The target is a DUF3263 domain-containing protein from Janibacter.

Target sequence: MSELEEQLLEVWRRWPHDQQRGRRVAAYKVLGLTEVRALQIVNGLLTDPAAWGHDPVTVARLRRLRDSRVRRAG

Starting binder sequence: SDERLYRFVERVMRLFLADAPEGQRERVVRDLRAASPEDQVDALLGAARHPPGPRERRERLLREIEAALAAPDGLERLGEEHLAAIERILRE

Predicted structure:
Amino acid sequence: MSELEEQLLEVWRRWPHDQQRGRRVAAYKVLGLTEVRALQIVNGLLTDPAAWGHDPVTVARLRRLRDSRVRRAG
Amino acid sequence: SDERLYRFVERVMRLFLADAPEGQRERVVRDLRAASPEDQVDALLGAARHPPGPRERRERLLREIEAALAAPDGLERLGEEHLAAIERILRE
């Protein structure tokens, strides 16, 4: 798992709530990423064994958030 | 029973993270303690579904964890036996 991927998980660990989106976007910009690109990378981490071994609490929270958004959209 | 759930989740997670740096392991455990019971179970099951290694070992690991979580007496009487089985599977 790359340093960038670890940093993205840390962004979500620190600012996990919906009202903290502005802080996350600012952090993505420091990392050289658009929000779209950051979320694409994060989505790929949800099935990556290295991500689960690194920060399983944050990955689980992200997966539940994605699943709840899919249920509401469907 | 929430304290017993947390202690089971913490113990198994420490086994999953046995080779991780101490700072990483203790951060995960701290975040688990602060998490809801639902988040604790999700983190445990997610880690168990995505381990490195053979699929057969993953399936056995998941069966042991799910059996412990479903126990009628909760985690009190059977938790130690399930923890020992989980540790044996992980050492393979």
């Amino acid at each position: 798992m790359s340093e960038l991927e670890e940093q993205l998980l840390e962004v979500w660990r620190r600012w996990p709530h919906d009202q903290q989106r502005g802080r996350r976007v600012a952090a993505y910009k420091v990392l050289g990423l658009t929000e779209v690109r950051a979320l694409q990378i994060v989505n790929g981490l949800l099935t990556d064994p290295a991500a689960w071994g690194h920060d399983p609490v944050t990955v689980a929270r992200l997966r539940r958030l994605r699943d709840s958004r899919v249920r509401r959209a469907g | 029973s929430d304290e017993r759930l947390y202690r089971f989740v913490e113990r198994v997670m420490r086994l999953f993270l046995a080779d991780a740096p101490e700072g990483q392991r203790e951060r995960v455990v701290r975040d688990l303690r602060a998490a809801s019971p639902e988040d604790q179970v999700d983190a445990l099951l997610g880690a168990a579904r995505h381990p490195p290694g053979p699929r057969e070992r993953r399936e056995r690991l998941l069966r042991e964890i799910e059996a412990a979580l479903a126990a009628p007496d909760g985690l009190e009487r059977l938790g130690e036996e399930h923890l020992a089985a989980i540790e044996r599977i992980l050492r393979e």

All structures and effects on binding described here are computed predictions, not laboratory measurements.

## Round 1: Y6F/L61I/R91S

Binder residues Tyr6, Leu61 and Arg91, in helices 1, 4 and 5, make no lasting contact with the target. With Y6F/L61I/R91S, the predicted hold on the target is tighter, and this variant becomes the parent sequence. The new side chains also stay off the target, and binder Gln24 loses a hydrogen bond to the target's His54 backbone, so the contacts do not explain the gain.

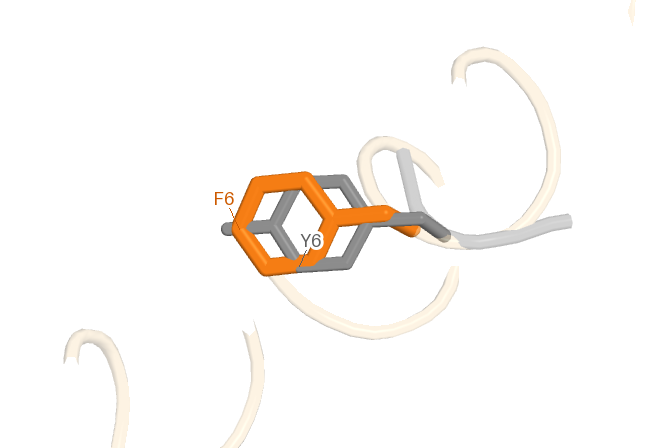
Y6F, with no target residue near enough to draw; close-ups show old side chains in gray, new ones in orange and target residues in blue. Dashes in these pictures mark polar contacts in a single prediction; the text follows the consensus of the predictions, so the two can differ.

## Round 2: D31P

Binder Asp31, in helix 2, forms a salt bridge with target Arg13, rests against Val57 and lies near the like-charged Asp55. The predicted consequence of D31P is greatly weakened binding. No reliable binding arrangement emerges. Proline lacks a backbone amide hydrogen and probably distorts this interface helix.

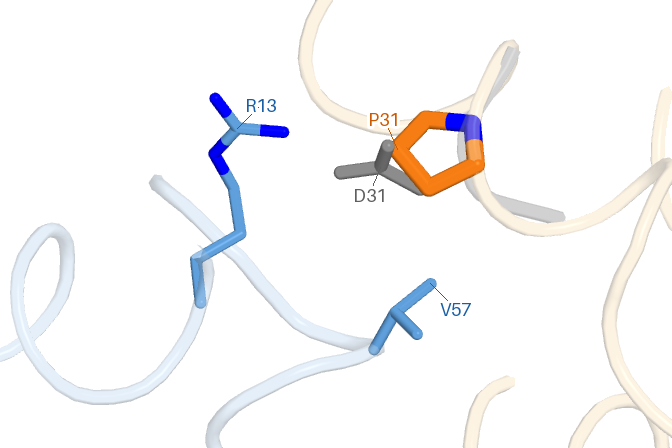
D31P laid onto the parent's pose, with target Arg13 and Val57.

## Round 3: G46A

Binder Gly46, in helix 3, just grazes target Trp52. Carrying G46A, the modelled complex appears far less stable than the parent's. The binder's placement becomes uncertain, suggesting that even a methyl group is too much where this helix approaches the target.

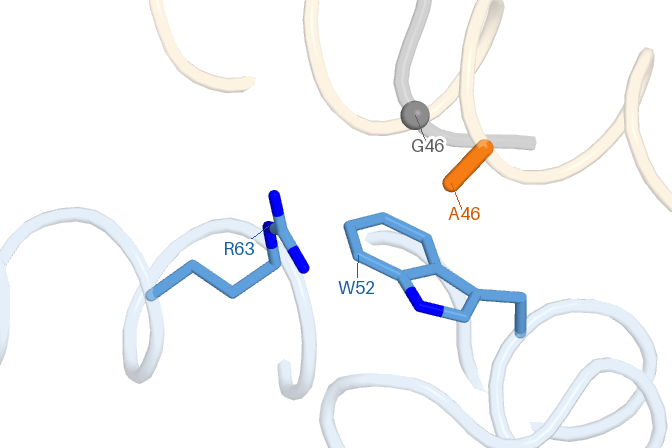
G46A with target Trp52 and Arg63.

## Round 4: D42F/G46S/A70F

Binder Asp42, in helix 3, pairs with target Arg64, Gly46 skirts Trp52, and Ala70, in helix 4, is off the interface. With D42F/G46S/A70F, the binder is predicted to bind much less readily. It finds no convincing position. Crowding at 46 would fit round 3, but the removed salt bridge or either phenylalanine could also contribute.

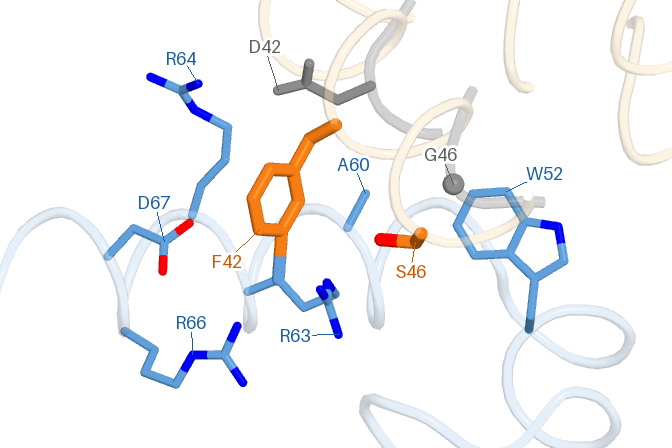
D42F and G46S with target residues including Trp52, Arg63 and Arg64.

## Round 5: V28M

Binder Val28, in helix 2, rests on target Pro56. Against the parent sequence, V28M is predicted to bind far more weakly. Methionine still meets Pro56, and binder Leu17 gains contact with target Gly53, but binder Arg27 loses its hydrogen bond to the target's His54 backbone. The longer side chain may push helix 2 out of position.

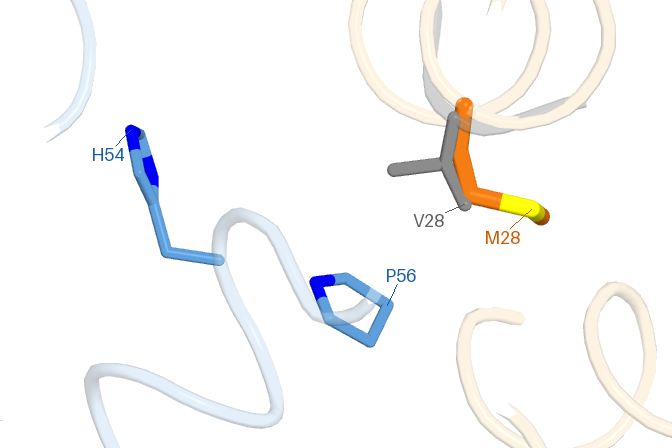
V28M with target His54 and Pro56.

## Round 6: R57K

Binder Arg57, in helix 4, has no persistent target contact. R57K tightens the predicted hold and joins the parent sequence. Lysine stays off the target too, so any effect is presumably indirect. Binder Leu17 now meets target Gly53, binder Arg27 hydrogen-bonds to target His54, and binder Asp39 lies against target Arg61. Target Arg13 loses both its salt bridge with Asp31 and its like-charged neighbour Arg27.

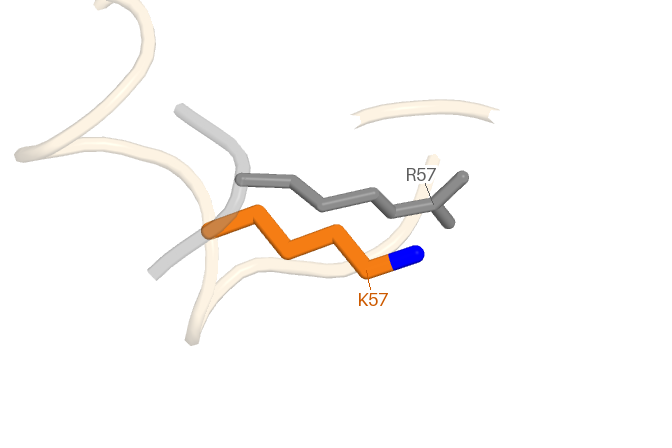
R57K, with no target residue near enough to draw.

## Round 7: M13F

Binder Met13, in helix 1, lies against target Pro56. The computed consequence of M13F is strengthened binding, and the substitution is kept. Phenylalanine retains the contact, and its flat, rigid ring plausibly suits proline better than flexible methionine does. Binder Arg27 also settles against target His54 and binder His50 against target Pro49, while binder Ala43 leaves target Val57.

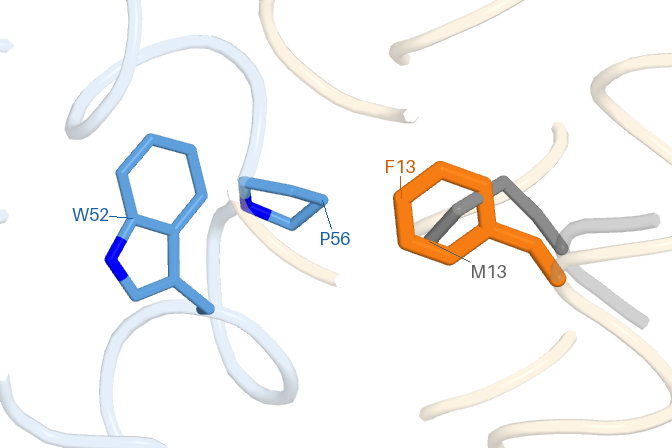
M13F with target Trp52 and Pro56.

## Round 8: L17Q

Binder Leu17, in helix 1, touches target Gly53. Carrying L17Q, the modelled complex appears about as stable as the parent's, so leucine stays. Glutamine hydrogen-bonds to the Gly53 backbone, and binder Ala43 regains target Val57. A polar contact seems to serve here about as well as a nonpolar one.

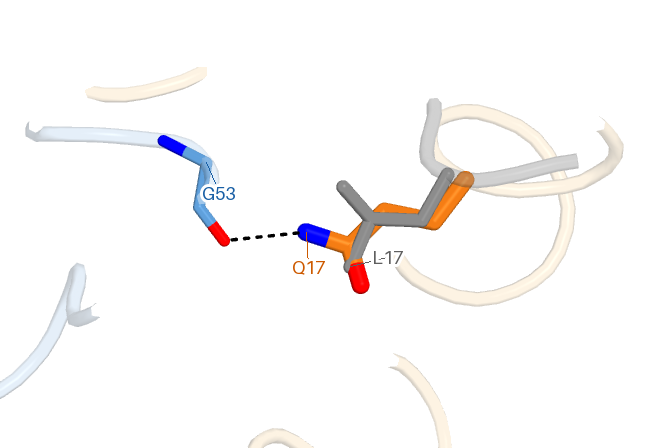
L17Q with target Gly53.

## Round 9: A47V

Binder Ala47, in helix 3, only brushes target Trp52. With A47V, the binder is expected to bind much as before, and the parent sequence stands. Valine makes fuller contact with Trp52, so there seems to be room here but little reward for filling it.

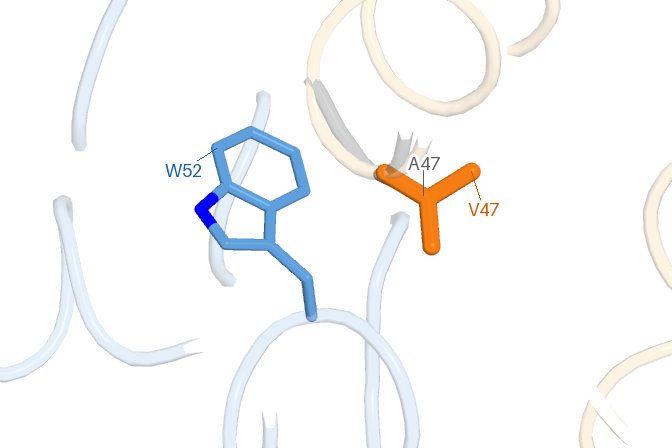
A47V with target Trp52.

## Round 10: A35S/E38L/P51K

In the binder's loops, Ala35 touches target Val57 and Pro51 grazes target Pro49. Binder Glu38, in helix 3, lies along target Arg64 in a salt bridge. Relative to the parent sequence, A35S/E38L/P51K gives far weaker predicted binding. Ser35 and Leu38 lose touch with the target, while Lys51 meets Trp52. Binder Leu17 leaves target Gly53 and binder Arg27 loses contacts with target His54, although Asp31 and Ala43 regain the target's Arg13 and Val57. The binder appears to shift, and no single substitution can be blamed.

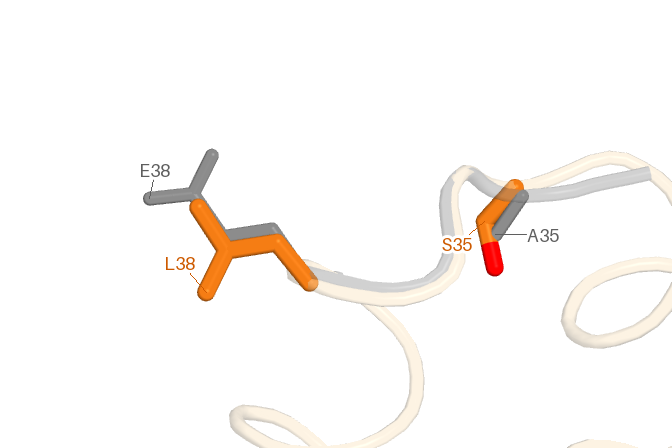
A35S and E38L, with the old binder laid onto the new pose and no target residue near enough to draw.

## Round 11: H50D

Binder His50, in a loop, nestles against target Thr47, Pro49 and Trp52. H50D loosens the predicted hold and is dropped. Aspartate touches the same residues, and binder Ala47 closes on Trp52. A small, charged carboxylate probably suits this largely nonpolar patch less well than a ring.

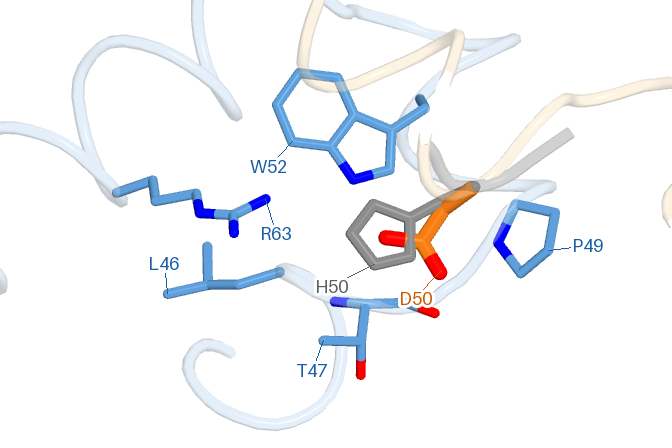
H50D with target residues including Thr47, Pro49 and Trp52.

## Round 12: A35D/D42E/A43W

Binder Ala35 touches target Val57, Asp42 pairs with target Arg64, and Ala43, in helix 3, now rests on target Pro56. The predicted consequence of A35D/D42E/A43W is severely weakened binding. No dependable complex is obtained. Tryptophan may be too bulky for alanine's space, or a charge unwelcome beside Val57, but the effects cannot be separated.

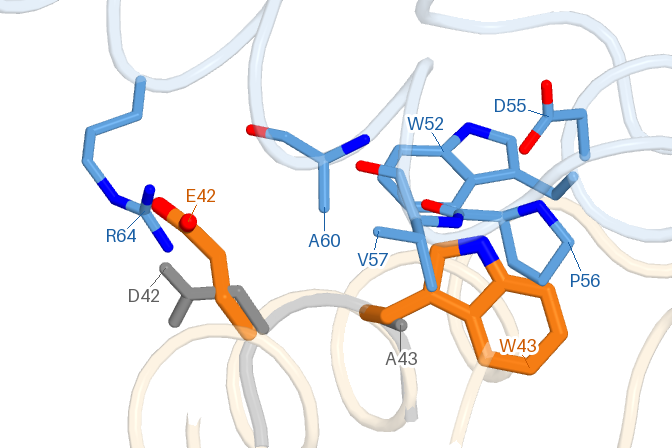
A43W and D42E laid onto the parent's pose, with target residues including Pro56, Val57 and Arg64.

## Round 13: S91R

Binder Ser91, in helix 5, is clear of the target. Carrying S91R, which restores the starting residue, the modelled complex appears about as stable as the parent's, and serine stays. Arginine makes no lasting contact either, hinting that the gain in round 1 owes more to the other substitutions.

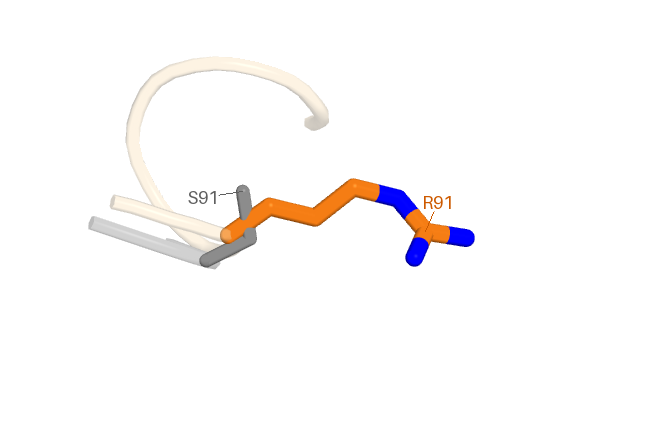
S91R, with no target residue near enough to draw.

## Round 14: R27E

Binder Arg27, in helix 2, lies against target His54 and hydrogen-bonds to its side chain and backbone. With R27E, the binder is predicted to bind far less readily. Its position on the target is no longer well defined. Glutamate cannot donate hydrogen bonds as arginine does, and it may be repelled by target Asp55.

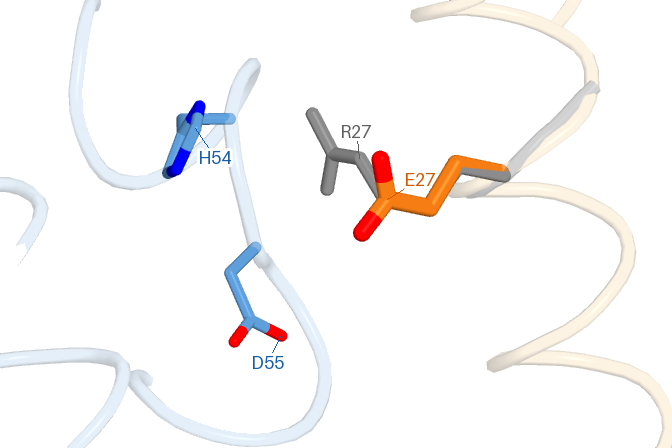
R27E laid onto the parent's pose, with target His54 and Asp55.

## Round 15: E38L

Binder Glu38 runs alongside target Arg64 and forms a salt bridge with it. E38L and the parent sequence are roughly equivalent in predicted binding, so glutamate is retained. Leucine keeps the contact without the charge, perhaps because binder Asp39 and Asp42 still pair with Arg64. This substitution alone therefore does not account for round 10.

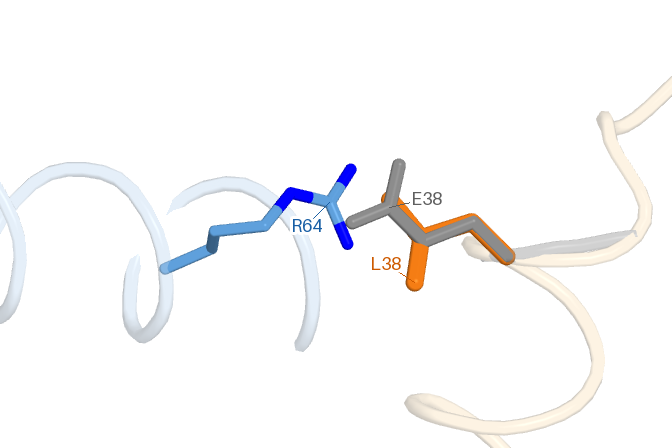
E38L with target Arg64.

## Round 16: G46E

Binder Gly46 sits at the edge of target Trp52. With G46E, the predicted hold is much looser. No credible placement is found, despite the target's Arg63 nearby as a possible charge partner. Every replacement tried at 46 fares similarly, which suggests a lack of space.

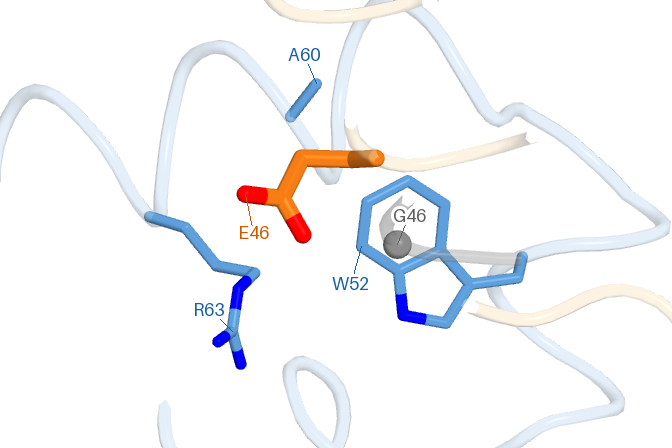
G46E with target Trp52, Ala60 and Arg63.

## The final design

The best design is the parent sequence from round 7, carrying Y6F/M13F/R57K/L61I/R91S. Its modelled interface is confident, and its predicted binding is far better than that of the starting binder.

Final sequence: SDERLFRFVERVFRLFLADAPEGQRERVVRDLRAASPEDQVDALLGAARHPPGPREKRERILREIEAALAAPDGLERLGEEHLAAIERILSE

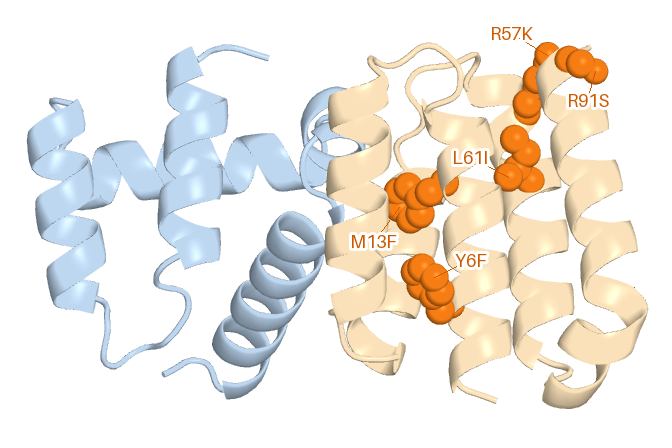
The final complex, with the target in pale blue, the binder in pale orange and side chains that differ from the start as orange spheres.

## What the target wants

The predictions favor close nonpolar contact around the target's Pro56 and Val57, supplied by binder Phe13, Val28, Leu32, Ala35 and Ala43. An aromatic ring is preferred over methionine at 13, and compact valine at 28. The target's Gly53 and His54 take hydrogen bonds from binder Gln24 and Arg27, while its Thr47, Pro49 and Trp52 prefer histidine to aspartate at binder position 50. Acidic binder residues 38, 39 and 42 face the target's Arg61 and Arg64, although the charge at 38 appears dispensable.

Binder position 17 tolerates glutamine and 47 tolerates valine, and substitutions away from the interface can help indirectly. The predictions argue against replacing Gly46, putting proline at 31, lengthening the side chain at 28, or placing an acid at 27 or 50.